Target, human Toll-like receptor 5 (TLR5): YKYDAYLCFSSKDFTWVQNALLKHLDTQYSDQNRFNLCFEERDFVPGENRIANIQDAIWNSRKIVCLVSRHFLRDGWCLEAFSYAQGRCLSDLNSALIMVVVGSLSQYQLMKHQSIRGFVQKQQYLRWPEDLQDVGWFLHKLSQQI

Starting nanobody binder, numbered sequentially along the chain: EVQLVESGGGLVQPGGSLRLSCAASGFTFSDYAMGWFRQAPGQEREFVALISWSGGSTDYSDSAKGRFTISRDNAKNTVYLQMNSLKPEDTGVYFCAATYYIYDSSGTYDYWGQGTQVTVSS

Here is the predicted structure of the unmutated complex.
């Protein structure tokens, strides 16, 4: 694989993704970091079809990390990417899709969205912590799943 | 339009107390963590306190611990900072801030208020 993980997130979440995840996980942000990550704002080919870039990122990455916020759920491209990544996971018989719930989203609110409903019903997701003091432990846990 | 409007600042003697309020509008308040920051003239803005979207988790700077209490009322779309045992070094402009995410105390916040002046002087 070209990448350890593709980070799929809404562009509205980018500042948080950069400060909370990329600065701690991505090798291009620090030599001390563990993973070669892919994300749209840096790694997509300008002018190429957006769905083609998403599909290439999914197939060229060992893991797919979907950062499911309210912004993600309102973005048709993010939901399409989630559905496409699920298709790859079923084909490979390998759980390559990691779902991370971000923000004050209840299970009831998540269940409203058909694209993610299977993961939500099985509670197959991580939740970004509400308590700042738990963020370090969460990053360690996420790193073990990548 | 998102608005965060601070109030409750003023002049107070050392050892006194103030309660700051920040009224929020233009976004779903209960989805956001809220913070208080302060800035003295010629200095960088510094973190004071953070409260999670539910109110279940709080964090404080070392200078605020034990003296300041952050709280929120999601029904009134308001966050508060109760400041007790005020010192001259607490003087500055106090800003309310909102972030959808919690990831560090000094981080980037999505929305900022205009600030309210707090002056601690005899």
């Amino acid at each position: 694989y070209k990448y350890d993980a593709y980070l799929c997130f809404s562009s509205k979440d980018f500042t948080w993704v950069q400060n909370a995840l990329l600065k701690h996980l991505d090798t291009q942000y620090s030599d001390q970091n563990r993973f070669n990550l892919c994300f749209e704002e840096r790694d997509f080919v300008p002018g190429e079809n957006r769905i083609a870039n998403i599909q290439d990122a999914i197939w060229n990455s060992r893991k797919i990390v979907c950062l499911v916020s309210r912004h993600f759920l309102r973005d048709g491209w993010c939901l399409e990417a989630f559905s496409y990544a699920q298709g790859r996971c079923l084909s490979d018989l390998n759980s390559a899709l990691i779902m991370v719930v971000v923000g004050s989203l209840s299970q009831y609110q998540l269940m409203k969205h058909q694209s993610i409903r299977g993961f939500v019903q099985k509670q197959q997701y991580l939740r970004w912590p509400e308590d700042l003091q738990d963020v370090g432990w969460f990053l360690h846990k996420l790193s073990q799943q990548i | 339009e998102v608005q965060l409007v601070e109030s409750g600042g003023g002049l107070v003697q050392p050892g006194g107390s103030l309660r700051l309020s920040c009224a929020a509008s233009g976004f779903t308040f209960s989805d956001y963590a809220m913070g208080w920051f302060r800035q003295a003239p010629g200095q960088e803005r510094e973190f004071v306190a953070l409260i999670s979207w539910s109110g279940g988790s709080t964090d404080y700077s070392d200078s605020a611990k034990g003296r300041f209490t952050i709280s929120r009322d999601n029904a009134k779309n308001t966050v508060y900072l109760q400041m007790n045992s005020l010192k001259p070094e607490d003087t500055g402009v106090y800003f309310c801030a909102a972030t959808y995410y919690i990831y560090d105390s000094s981080g980037t916040y999505d929305y900022w208020g205009q600030g309210t002046q707090v002056t601690v002087s005899s």

Every structure and outcome here was computed, and none was measured.

## Mutant 1

L50Y/Y100E/I102L altered CDR2 and CDR3. Binder Leu50 had grazed target Leu132, Tyr100 had lain against target Ser69, Arg70, Val102 and Gly103, and Ile102 had contacted target Trp128, Glu130 and Leu132. This form was predicted to perform slightly worse than the starting design, which remained the current lead. Glu100 formed a salt bridge with target Arg74, Tyr50 packed against Leu132, and Leu102 traded Leu132 for target Pro129. No single change could be blamed.

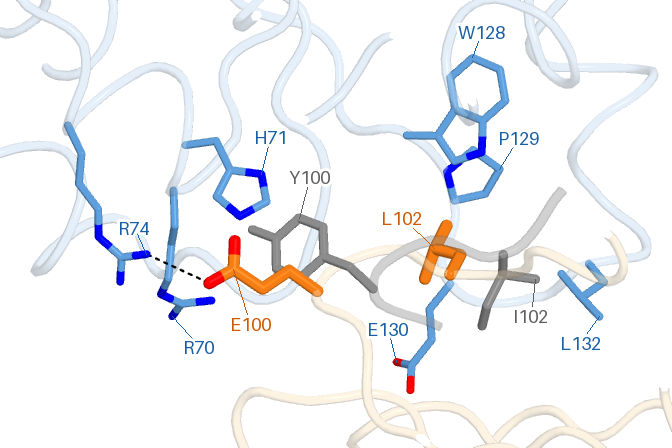
Y100E/I102L near target Arg70, Arg74, Trp128 and Glu130, with old side chains gray, new ones orange and target residues blue. The close-ups each come from a single predicted structure, whose polar contacts are dashed; only those that persist from model to model count as bonds in the text.

## Mutant 2

Y100F/Y103L replaced two CDR3 tyrosines. Tyr100 had hydrogen-bonded to the target backbone at Arg70 and Val102, while Tyr103 had rested on the target's helical Trp16, Asn19 and Ala20. Predicted binding went down. No reliable bound arrangement emerged, so the lost hydroxyls and the missing ring at 103 were only possible causes.

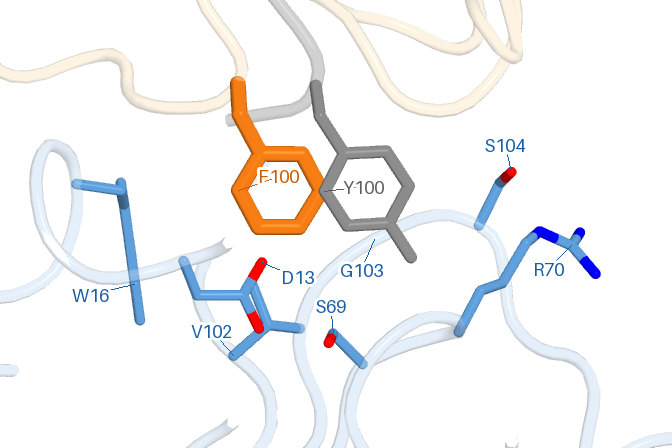
Y100F near target Ser69, Arg70, Val102 and Gly103.

## Mutant 3

T99V/Y100E changed CDR3 Thr99, which had no stable target contact, and Tyr100, which had lain against target Arg70 and Val102. The mutant was predicted to associate far more readily and became the current lead. Glu100 made a salt bridge with target Arg70 and a hydrogen bond to His71, which plausibly outweighed repulsion from nearby target Asp13. Val99 made no lasting contact but may have shaped the loop. Since Glu100 had paired differently in mutant 1, its value seemed to depend on its surroundings.

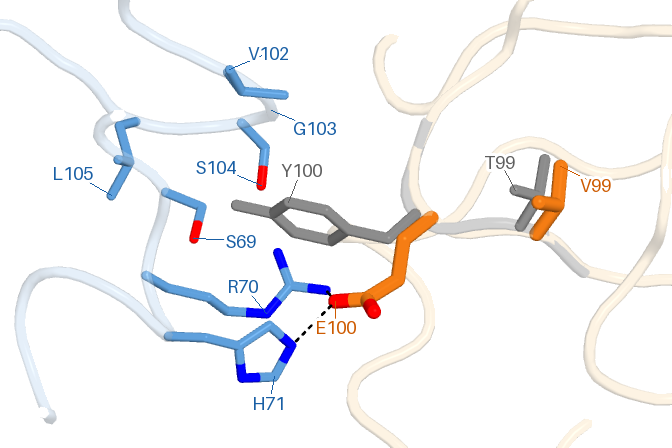
T99V/Y100E near target Ser69, Arg70 and His71.

## Mutant 4

D59K reversed the charge of a CDR2 residue that had only brushed target Leu132. All told, the mutant was predicted to bind about as well as the current lead, and it was not kept. Lys59 was just as peripheral, suggesting that charge mattered little there.

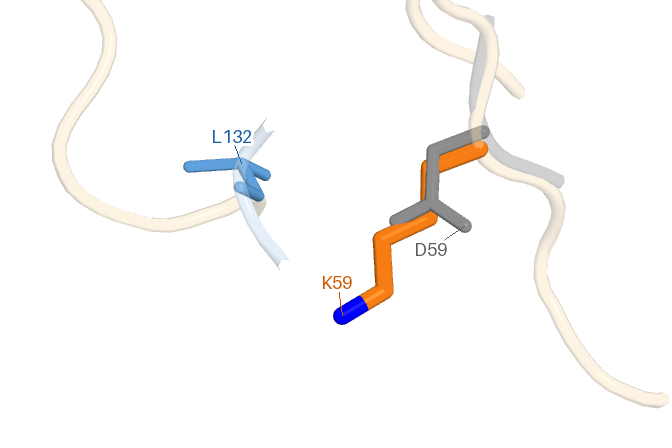
D59K beside target Leu132.

## Mutant 5

E100S removed the binder carboxylate that had engaged target Arg70 and His71. Against the target, this form was predicted to perform far worse than the current lead. Ser100 merely skimmed target Gly103, probably lacking both the reach and the charge to hold the glutamate's partners.

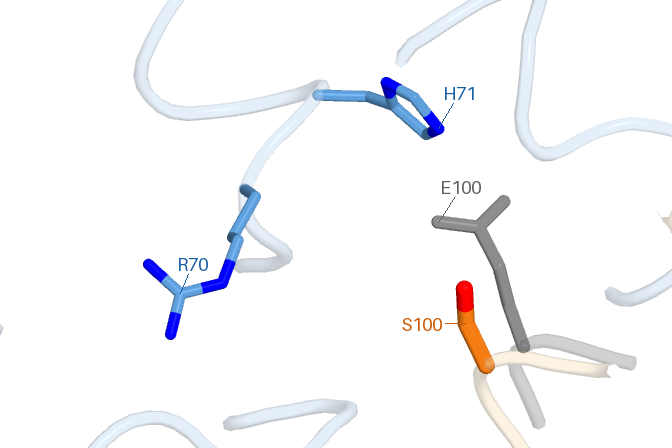
E100S with target Arg70 and His71.

## Mutant 6

A33T enlarged a CDR1 residue with no consistent target contact. Computed binding moved upward, and this became the current lead. Thr33 also stayed off the target, while binder Tyr101 gained contact with target Ser69 and binder Tyr103 lost a hydrogen bond to target Asn19. The contacts did not clearly explain the gain.

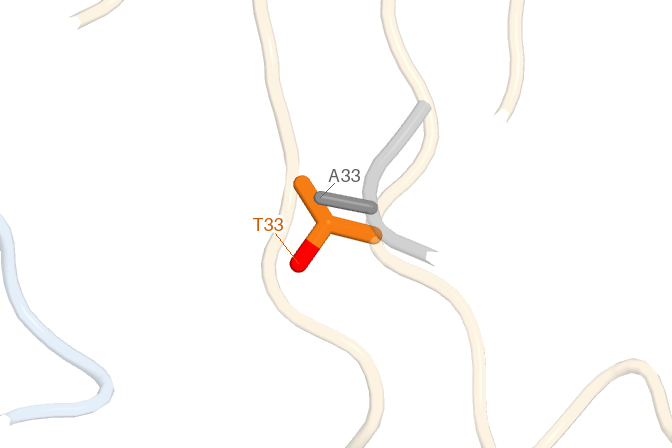
A33T, with no target residue close enough to draw.

## Mutant 7

T33A/W53Y reverted the noncontacting Thr33 and replaced CDR2 Trp53, which had lain against target Gly103, Ser104 and Glu130. In the model, the mutant associated about as readily as the current lead, which stayed. Tyr53 kept those contacts and added a hydrogen bond to the Gly103 backbone. Tyrosine thus seemed an adequate substitute and may have offset the reversion.

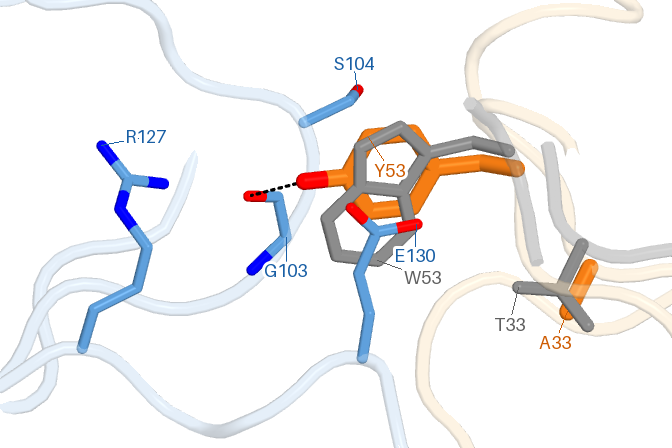
T33A/W53Y with target Gly103, Ser104 and Glu130.

## Mutant 8

T33A/Y109F paired the reversion with removal of a CDR3 hydroxyl; neither old residue had steadily touched the target. Overall, the mutant was predicted to bind more weakly than the current lead. Neither new residue engaged the target, and binder Trp53 and Tyr101 lost packing against target Gly103 and Asp13, respectively. The reversion alone might have accounted for the drop.

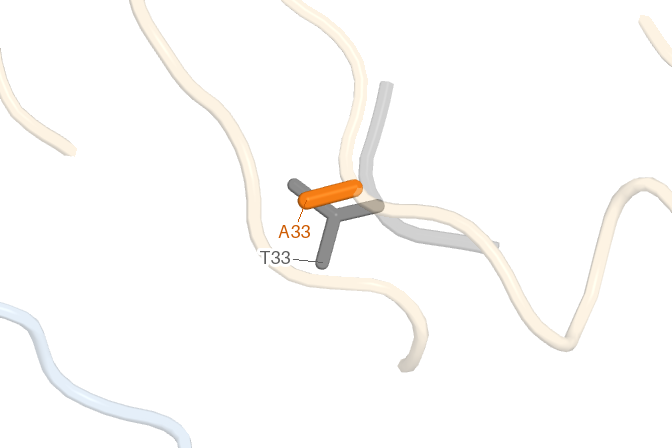
T33A, with no target residue in drawing range.

## Mutant 9

T33A/T108E combined the reversion with a change at CDR3 Thr108, which had grazed target Thr15. By prediction, this form probably performed worse than the current lead. The longer Glu108 packed against Thr15, but binder Ser57 lost its hydrogen bond to target Asp131. The added contact may not have repaid the loss of Thr33.

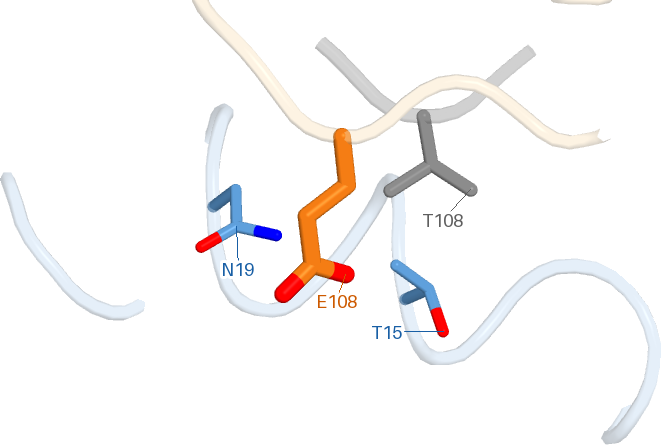
T108E near target Thr15 and Asn19.

## Mutant 10

F27R/T33A changed two CDR1 residues without persistent target contacts. Predicted binding fell below that of the current lead. Arg27 found no target partner, and the contacts lost elsewhere matched those in mutant 9, pointing tentatively to the shared reversion.

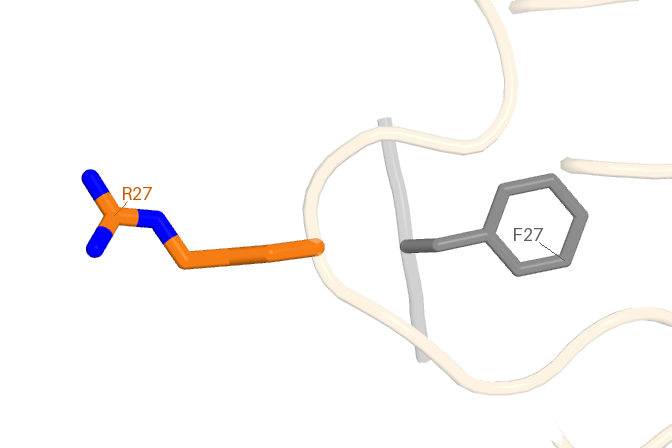
F27R, with no target residue near enough to show.

## Mutant 11

T33A/V99P joined the reversion to a proline early in CDR3, where Val99 had made no regular target contact. The mutant was predicted to associate far less readily than the current lead. It could not be placed on the target with confidence. Proline restricts the backbone and may have distorted the loop that presents binder Glu100 and Tyr101, although it was not tested alone.

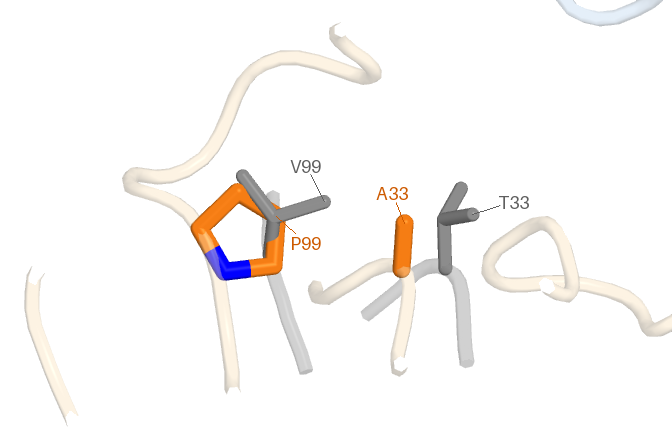
T33A/V99P, with no target residue close enough to appear.

## Mutant 12

T33A/L50F combined the reversion with an aromatic ring in place of CDR2 Leu50, which had only just reached target Leu132. All told, the mutant was predicted to bind more strongly, and both changes entered the current lead. Phe50 packed against Leu132, while binder Tyr103 left target Trp16 and gained target His24 and Trp128. As alanine at 33 had earlier been less favorable than threonine, the larger hydrophobic side chain at 50 was the likelier cause.

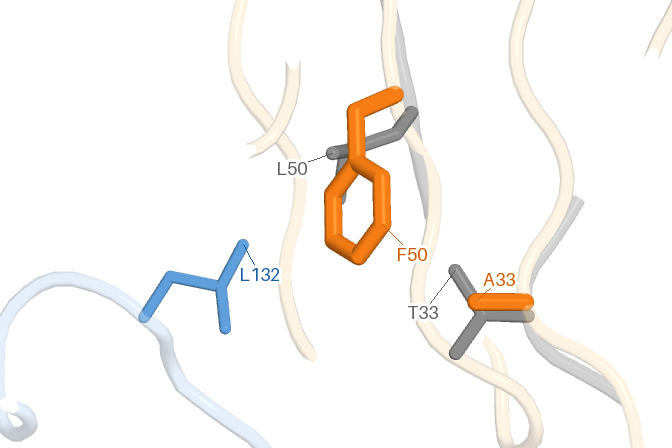
T33A/L50F with target Leu132.

## Mutant 13

F50L/Y103L removed two binder rings. Phe50 had covered target Leu132, and Tyr103 had contacted target Asn19, Ala20, Trp128 and Val135 while hydrogen-bonding to His24. This form was predicted to perform far worse than the current lead. Leu50 scarcely reached Leu132, and Leu103 met only target Trp16 and Ala20. Leucine was probably too small at both sites, and it offered no side-chain hydrogen bond.

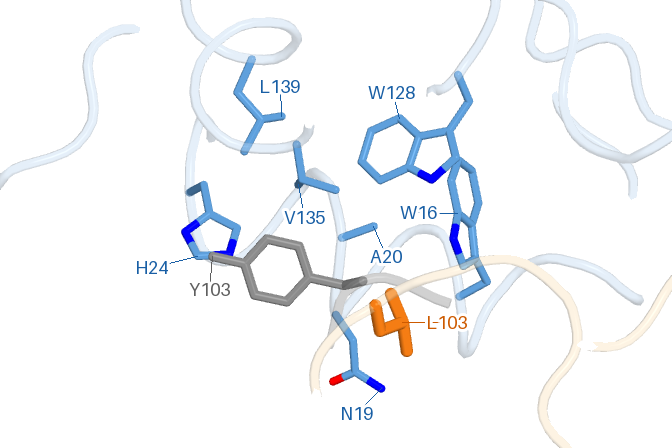
Y103L among target Trp16, Ala20, His24 and Trp128.

## Mutant 14

F50L/S105A/S106T replaced Phe50, which had rested on target Leu132, and two CDR3 serines. Ser105 had brushed the same leucine, and Ser106 had no settled contact. The predicted direction for binding was downward from the current lead. Leu50 still packed against Leu132, and Ala105 and Thr106 added no contacts, but binder Tyr103 lost target His24. This suggested that Phe50 helped position Tyr103, though the serine changes could have contributed.

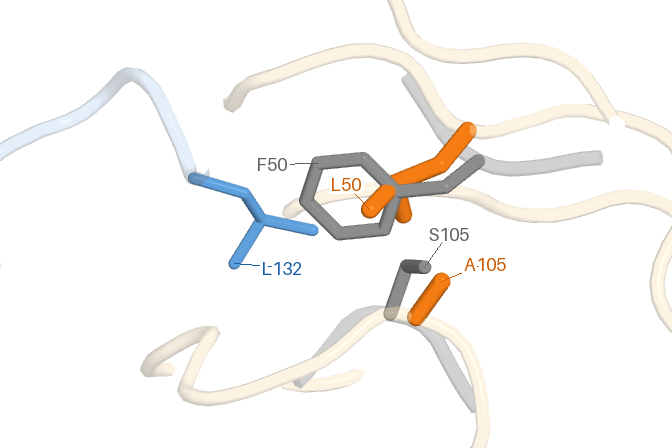
F50L/S105A beside target Leu132.

## Mutant 15

S30H/Y103L changed CDR1 Ser30, which had lightly touched target Ser104, and Tyr103, which had sat against target His24, Trp128 and their neighbors. The mutant was predicted to associate far less readily than the current lead. His30 made no stable contact, Leu103 reached only target Trp16, and binder Asp31 and Glu100 lost polar contacts. With Phe50 retained, losing Tyr103 looked costly, but S30H may have shared the blame.

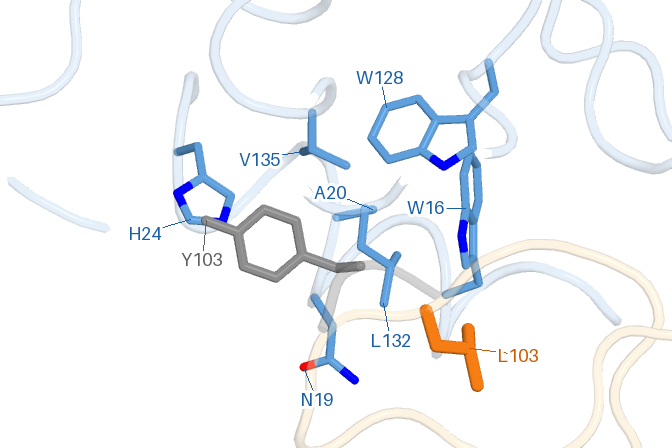
Y103L near target Trp16, His24, Trp128 and Val135.

## Final design

Mutant 12 was the best overall, carrying L50F/T99V/Y100E relative to the start. It was predicted to bind far better than the starting design, with a confidently modelled interface.

Final sequence: EVQLVESGGGLVQPGGSLRLSCAASGFTFSDYAMGWFRQAPGQEREFVAFISWSGGSTDYSDSAKGRFTISRDNAKNTVYLQMNSLKPEDTGVYFCAAVEYIYDSSGTYDYWGQGTQVTVSS

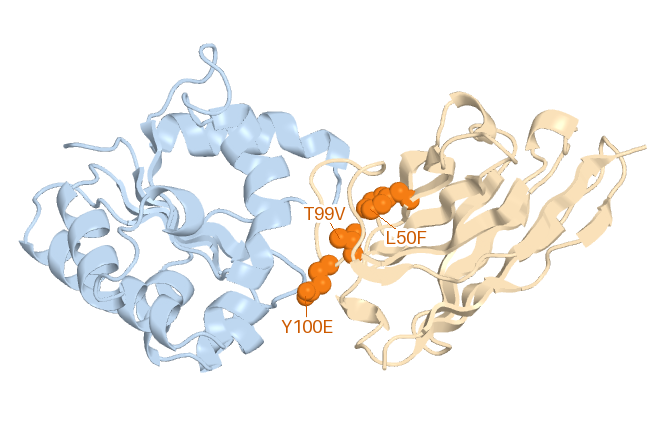
The final complex, with the target pale blue, the binder pale orange and side chains that differ from the start as orange spheres.

The predictions favor glutamate at binder position 100, alongside Val99, where it can reach target His71 and, in some models, Arg70. They favor phenylalanine at 50 against target Leu132, and tyrosine at 103, with a ring for packing and a hydroxyl for hydrogen bonding near target His24.

The rest of the modelled interface relies on aromatic side chains at binder positions 53 and 101, near target Gly103, and on hydrophobic binder Ile102 against target Leu132. Binder Asp31 pairs with target Arg70, and the small polar Ser52, Ser54 and Ser57 of CDR2 bond to target Glu130 and Asp131. Most of these residues were never varied.

The predictions argue against serine at 100 and, on evidence from combined changes only, against leucine at 103 and proline at 99.